Side-chain requirements of a minibinder against a bacterial GCN5-related N-acetyltransferase

The target is a bacterial GCN5-related N-acetyltransferase. The site considered here is a helical surface on which hydrophobic side chains lie among charged and polar ones.

Target sequence: MALNSQNMNDNTTIRMIPGEELFLIIPLLRVLNKTIPETLLRERLSEMVGQGYQCAGLYDEGRLIGICGLWILTKYYVGKHIEPDNVVILEEYRGRGFGKRLMAWVQEYGKSQGAIASELNCYMSNERGNAFWEREGYQKIAWHLQRPIR

Starting minibinder, 70 residues: SKEELYEEFKGLDFDKLLEIAKNKPEYRDIIFEFYLDIYEYLQEEGENAQAEEYKKKLKKLFKVMLELDQ

Predicted complex (target, then binder):
């Protein structure tokens, strides 16, 4: 007799955040980087939305406790893929498997949108983030290189 | 000052402040902050129904920014 499928009876949900509500993610963006002023973050976020930025929200009884920003784009070498960007869970909710749940949701969403891969960038100095992504099955395939434009 | 502007904003209804935000970019961010501060306070106090009303106002203000970036 097969055990029942795990039907997690918890108060957390994951859903796409409507674009007009995306200003709500700014406090979590500031957890990732406290140096960018809120005014500038709102301006950049507005521009990102116009370029196709999406963001999944992790909610605990209606409270936004985590996010995963997302791009869906096509490049010649990989085809259509989904790119996590700006991934953070509030500190008091870390270590409970929510990161894995969020990435499982992102995988299913990406599949539903025709994505055949997932690619991302993670800062070299972010040891916890790099360990998490390796556990999630990501492999290092290239260098992310940055240069200012003068 | 921010305090002086907040006192003026308390005397105006949302429709007037939304119109100011649409037509006067220099006030757009400070008007947004005014409503955001109220929203965050109401959430912290557990006043969810009132917070939802302010969230609706913030959505309209953010939509102004989204339309200008299009």
């Amino acid at each position: 007799m097969a055990l029942n499928s795990q039907n997690m009876n918890d108060n957390t949900t994951i859903r796409m955040i409507p674009g007009e509500e995306l200003f709500l993610i700014i406090p979590l963006l500031r957890v990732l980087n406290k140096t960018i002023p809120e005014t500038l973050l709102r301006e950049r976020l507005s521009e990102m939305v116009g370029q196709g930025y999406q963001c999944a929200g992790l909610y605990d009884e209606g409270r936004l406790i985590g996010i995963c920003g997302l791009w869906i784009l096509t490049k010649y070498y990989v085809g259509k893929h989904i790119e996590p960007d700006n991934v953070v869970i509030l500190e008091e909710y870390r270590g409970r498997g929510f990161g894995k749940r969020l990435m499982a949701w992102v995988q299913e969403y990406g599949k539903s949108q025709g994505a055949i891969a997932s690619e991302l960038n993670c800062y070299m100095s972010n040891e916890r983030g790099n360990a998490f992504w390796e556990r999630e099955g990501y492999q290092k395939i290239a260098w992310h290189l940055q240069r200012p434009i003068r | 000052s921010k305090e002086e502007l907040y006192e003026e904003f308390k005397g105006l209804d949302f429709d007037k402040l939304l119109e100011i935000a649409k037509n006067k970019p220099e006030y757009r961010d400070i008007i947004f902050e005014f409503y955001l501060d109220i929203y965050e306070y109401l959430q912290e106090e557990g006043e969810n129904a009132q917070a939802e009303e302010y969230k609706k106002k913030l959505k309209k203000l953010f939509k102004v920014m989204l339309e200008l970036d299009q």

The binder meets the site with helices 3 and 4, covering target F23, L24, L45 and V49 along with the neighbouring E20, E21, R42, S46 and E47. All structures and outcomes described here are computed predictions, untested by experiment. Each round alters the best design so far, called the baseline, and is judged against it.

Round 1 makes the change L66S, and predicted binding is reduced. On helix 4, the leucine rests against target S46 and V49. Serine is probably too small and polar to cover that patch, and the model cannot place the variant reliably.

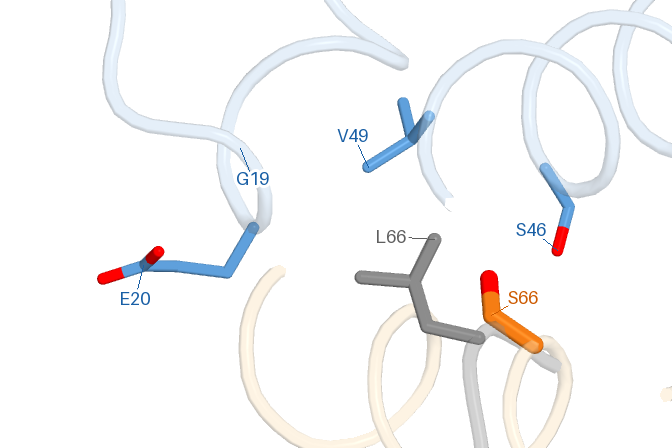
L66S laid onto the earlier pose, with the old side chain gray, the new one orange, and target G19, E20, S46 and V49 blue. Dashes in these pictures mark polar contacts in a single prediction; the discussion ignores those that don't recur across predictions.

In round 2, K55E ranks worse. The helix 4 lysine forms a salt bridge with target E21, so reversing its charge plausibly turns attraction into repulsion, although no dependable structure emerges to show this.

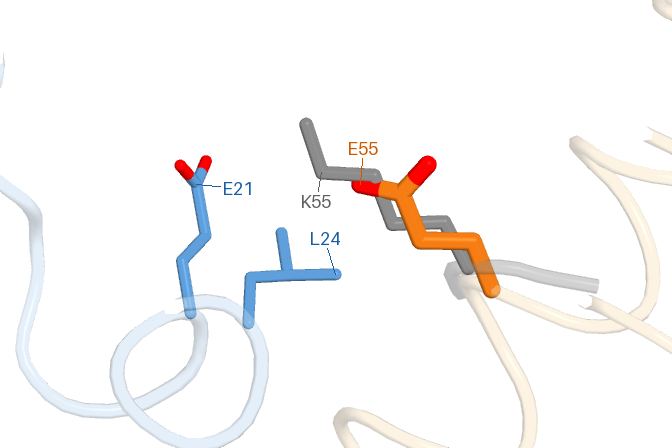
K55E with target E21 and L24.

With K59P in round 3, predicted affinity decreases. Binder K59 lies against target E20, E21 and F23 and pairs with the charge of E21. Proline lacks the backbone hydrogen bond donor that a helix needs and may distort helix 4; the variant's placement is uncertain.

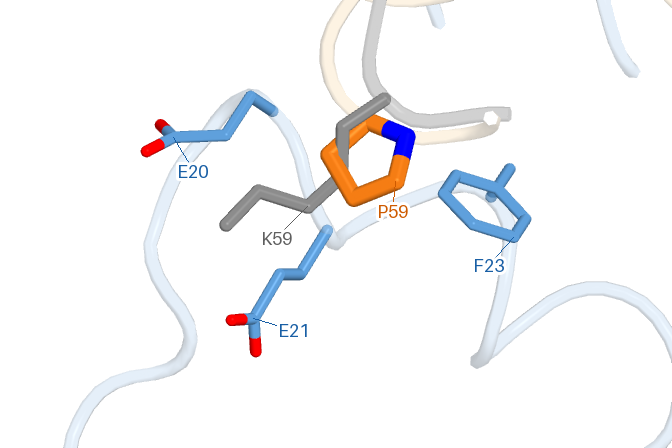
K59P with target E20, E21 and F23.

Round 4 combines L58V and K59L, and the design ranks far worse. Both original residues touch target F23, and the variant finds no clear binding mode. Valine may fall short of the ring while leucine gives up the salt bridge, but their effects cannot be separated.

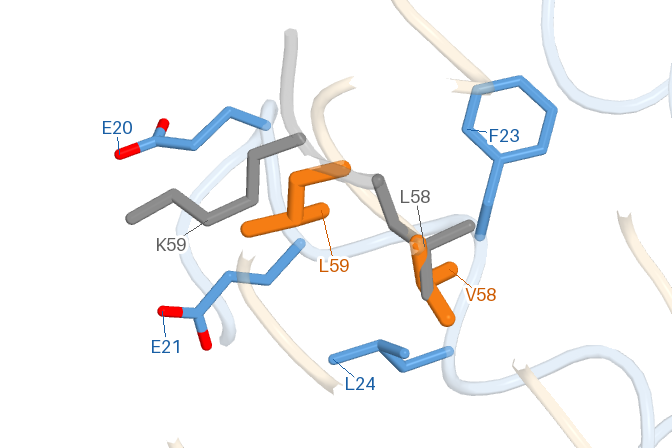
L58V and K59L with target E20, E21, F23 and L24.

Round 5 introduces D69S, which is more likely to bind, by the model, and enters the baseline. At the end of helix 4, the aspartate hydrogen bonds to target S46 and the backbone of E47, whereas serine simply rests against S46. Binder M65 also loses its contact with target E43 and its backbone hydrogen bond to S46. These losses do not explain the gain, though removing a negative charge near E47 may help.

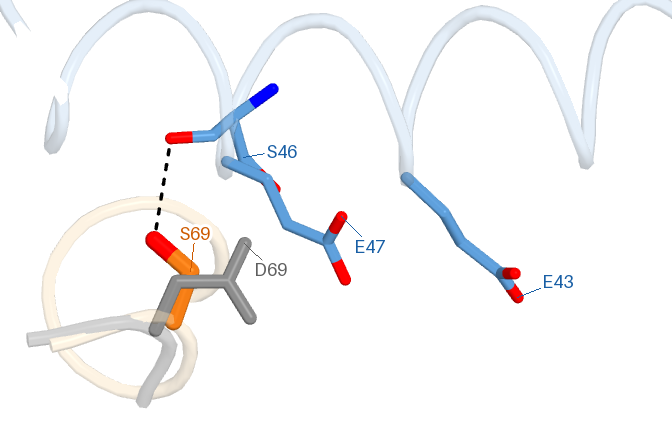
D69S with target E43, S46 and E47.

In round 6, F32E and F62K together greatly reduce predicted binding. Binder F32, on helix 3, meets target F23 and R42, while F62, on helix 4, meets target E20, L22, F23 and L45. The variant cannot be placed with confidence, presumably because charged groups are costly to bury around F23.

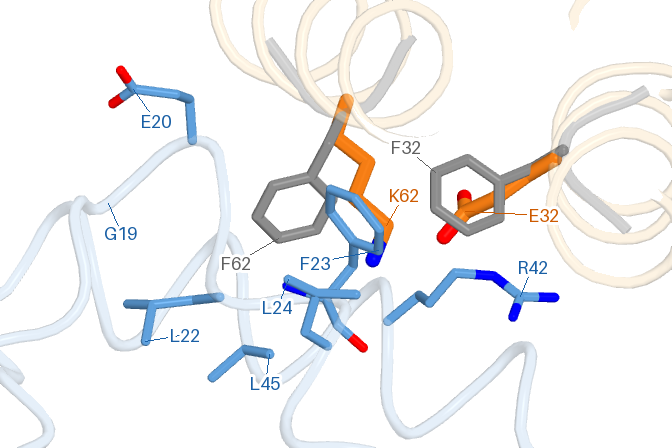
F32E and F62K laid onto the earlier pose, near target E20, L22, F23, R42 and L45.

Round 7 pairs F62N with L66R, and predicted affinity decreases sharply. Polar side chains replace the hydrophobic cover over target L22, F23, L45 and V49, which may be why no convincing complex results.

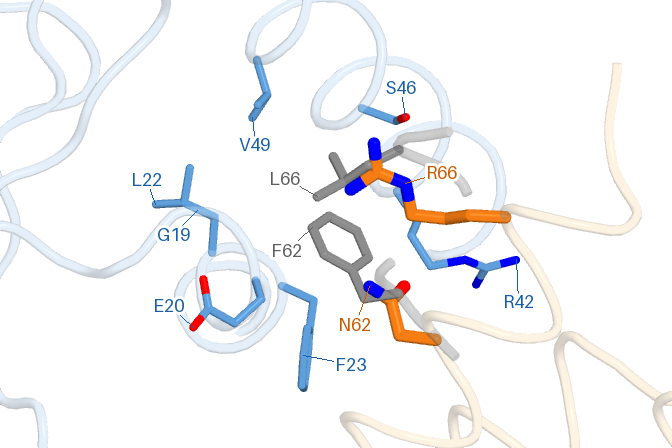
F62N and L66R near target L22, F23, S46 and V49.

F32D, in round 8, ranks far worse. Aspartate might in principle pair with target R42, but the model finds no settled arrangement. An opposite charge appears to be no substitute for a ring lying against R42 and F23.

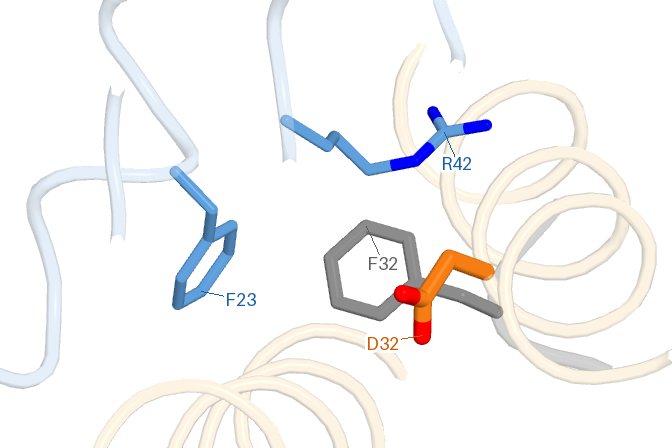
F32D with target F23 and R42.

Round 9 brings E40M and L66E, and the design is less likely to bind, by the model. Binder E66 only grazes target S46 and no longer reaches V49, while M40 on helix 3 meets target P27, where the glutamate had no stable partner. The binder shifts, bringing its L36 to target P27, its Q43 to target R63, and its D37 near the like charge of target E38. Binder E33 loses its salt bridge to R42, and F62 leaves target E20 and L22. The new contacts apparently fail to repay these losses.

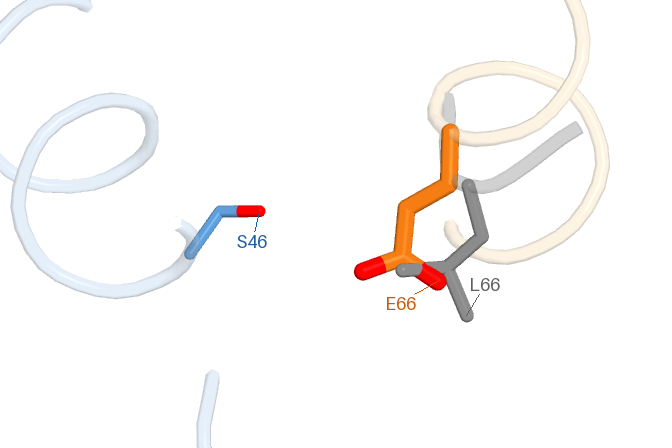
L66E beside target S46, with the old binder laid onto the new pose.

Round 10 makes L58A, and predicted binding is strongly reduced. The leucine leans on target F23, and with only a methyl group in its place the binder has no reliable position. This single change suggests that hydrophobic bulk matters here.

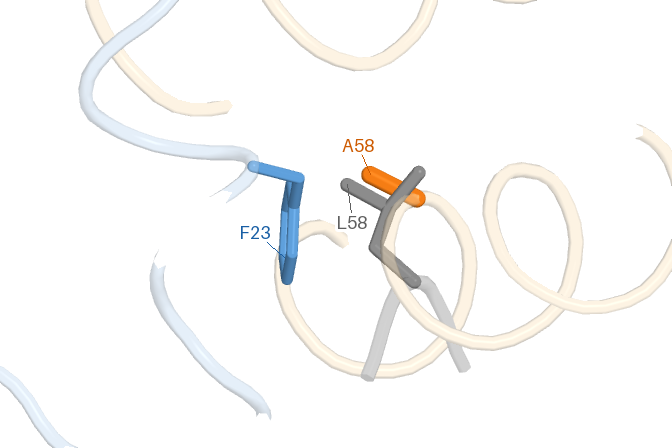
L58A with target F23.

In round 11, L36P ranks far worse. Binder L36 only brushes target R42, so that contact hardly explains the poorly defined complex. More probably, proline disrupts helix 3, which also carries F32.

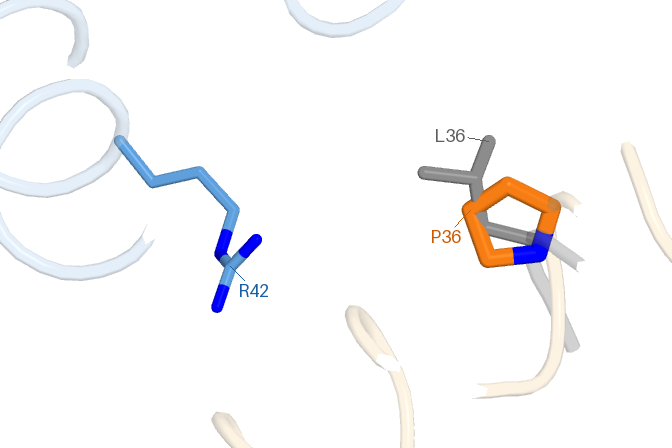
L36P with target R42.

Y39Q and F62M come together in round 12, with a large decrease in predicted affinity. In the baseline, Y39 on helix 3 covers target L24, and F62 sits among target L22, F23 and L45. Flexible chains may fill these places less well than rings, but the variant's placement is doubtful and neither change is isolated.

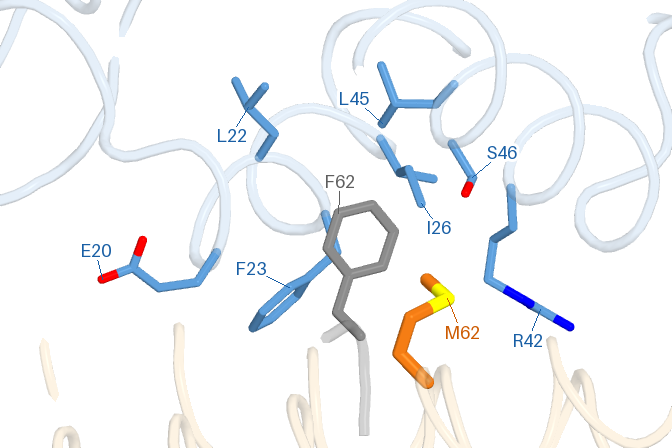
F62M near target E20, L22, F23, R42 and L45.

Round 13 makes F32Y, which is far less likely to bind, by the model. Tyrosine adds only a hydroxyl to the ring that meets target F23 and R42, yet no trustworthy complex results. The position may lack either room or a hydrogen bonding partner for that group.

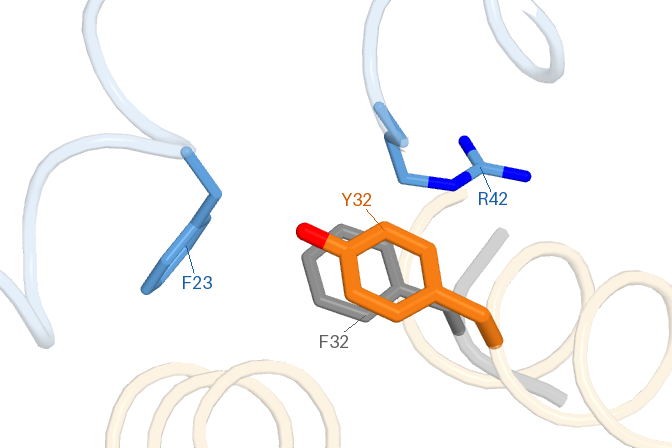
F32Y with target F23 and R42.

In round 14, L36A and K59A improve predicted binding, and both join D69S in the baseline. Binder A36 has no persistent contact, and A59 keeps target E20 while giving up F23 and the salt bridge to E21. Elsewhere, binder K55 gains contact with target L24, and D29 loses its hydrogen bond to target T39. Small, helix-favoring alanines may let the surfaces settle together, though neither change can be credited alone. The salt bridge from position 59 is evidently dispensable in this setting.

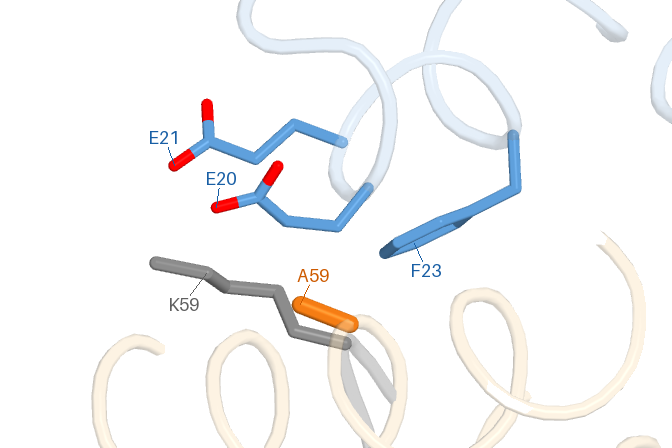
K59A with target E20, E21 and F23.

With Y39F in round 15, predicted binding is essentially unchanged, and the baseline keeps its tyrosine. Either ring lies against target L24, suggesting that the hydroxyl contributes little.

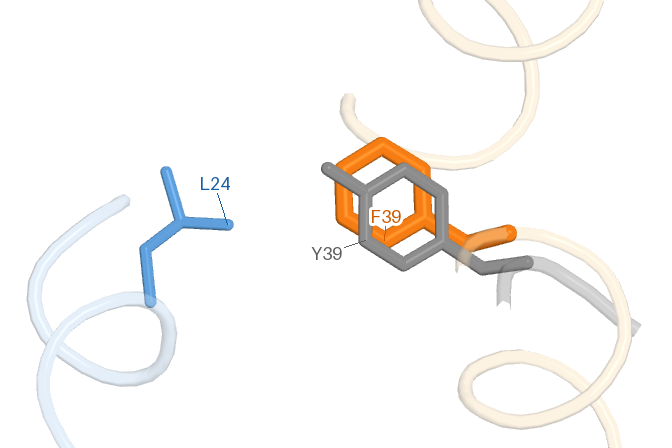
Y39F with target L24.

Round 16 combines L58A and A59R, and the design ranks far worse. Binder A58 still touches target F23, and R59 reaches beyond E20 to F23 and a salt bridge with E21. Binder E33 gains a hydrogen bond to target T39 and contact with R42, while F62 loses target S46 and M65 loses R42. Given round 10, the missing leucine is a likely cause, which the added polar contacts do not offset.

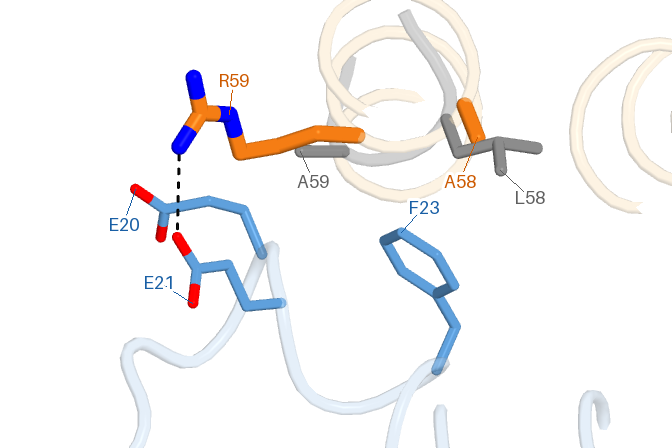
L58A and A59R with target E20, E21 and F23.

Round 17 introduces F32Q, and predicted affinity decreases steeply. With the ring against target F23 and R42 gone, the binder again lacks a clear position. Since glutamine is neutral, the loss points to a need for the shape and nonpolar surface of phenylalanine, beyond simply avoiding charge.

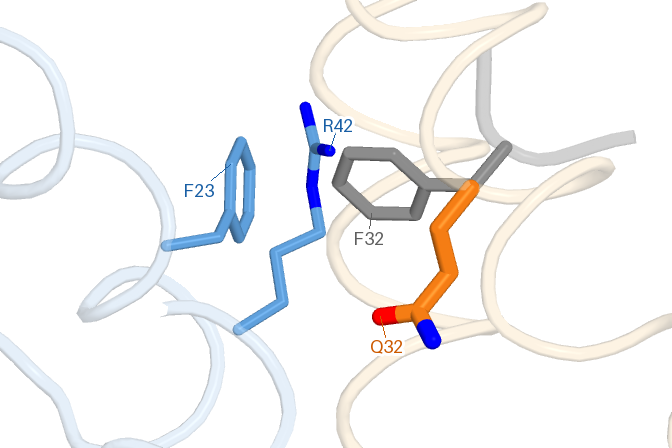
F32Q with target F23 and R42.

In round 18, L66I greatly improves predicted binding and is carried into the baseline. Isoleucine touches target S46 and V49 just as leucine does, but binder F62 now also reaches target R42, and M65 gains S46. Branching closer to the backbone may seat this part of helix 4 more snugly while keeping it hydrophobic.

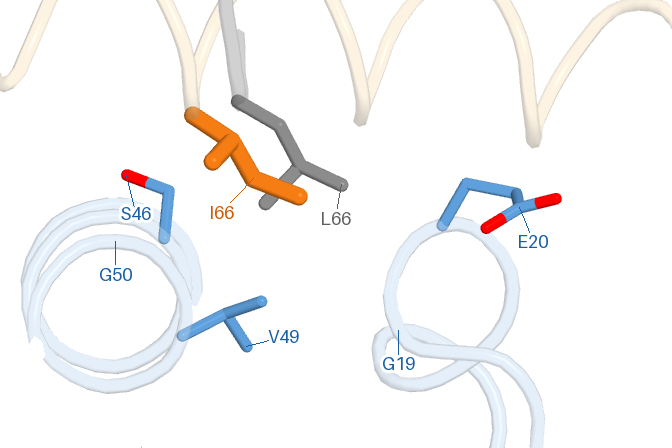
L66I with target G19, E20, S46, V49 and G50.

Round 19 pairs A59G with F62L, and the design is much less likely to bind, by the model. In the baseline, A59 touches target E20, and F62 spans target E20, L22, F23, R42, L45 and S46. Glycine may loosen the helix and leucine may underfill the space left by the ring, but the complex is uncertain and either change could be responsible.

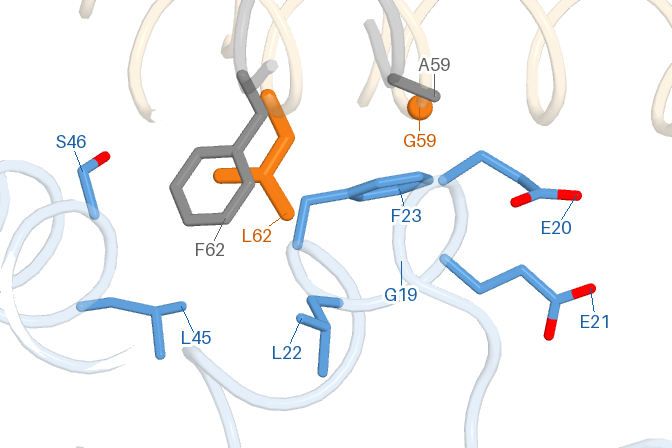
A59G and F62L near target E20, L22, F23, L45 and S46.

The best design overall is that of round 18, which carries L36A, K59A, L66I and D69S. It ranks far better than the start, and its interface is predicted with confidence.

Final sequence: SKEELYEEFKGLDFDKLLEIAKNKPEYRDIIFEFYADIYEYLQEEGENAQAEEYKKKLAKLFKVMIELSQ

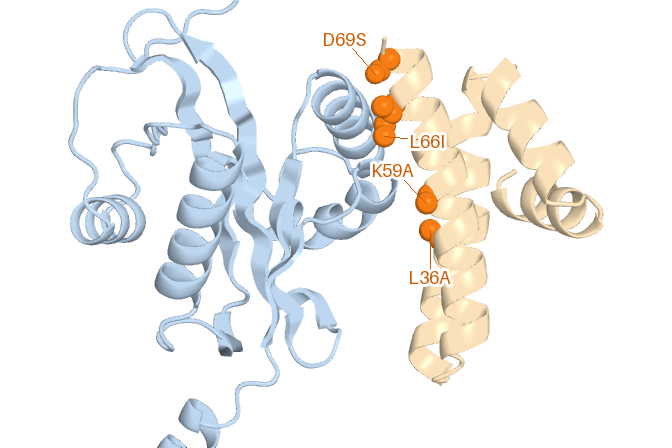
The final complex, with the target pale blue, the binder pale orange and the side chains that differ from the start as orange spheres.

For this target, the predictions favor a hydrophobic cluster around its F23, supplied by binder F32, L58 and F62. Position 32 accepts none of the replacements tried, even tyrosine, and position 58 appears to need the bulk of leucine. Phenylalanine is also preferred at 62, although it is only ever replaced alongside another change. Next to this cluster, isoleucine at 66 suits target S46 and V49, and either tyrosine or phenylalanine at 39 covers target L24.

At the rim, the favored design keeps binder D29 paired with target R42, M65 against R42 and S46, and lysine rather than glutamate at 55. Small neutral residues do well at 69 and, taken together, at 36 and 59. The predictions disfavor proline within the binding helices, polar or charged residues in the cluster or at 66, and trading hydrophobic fit for additional salt bridges or hydrogen bonds.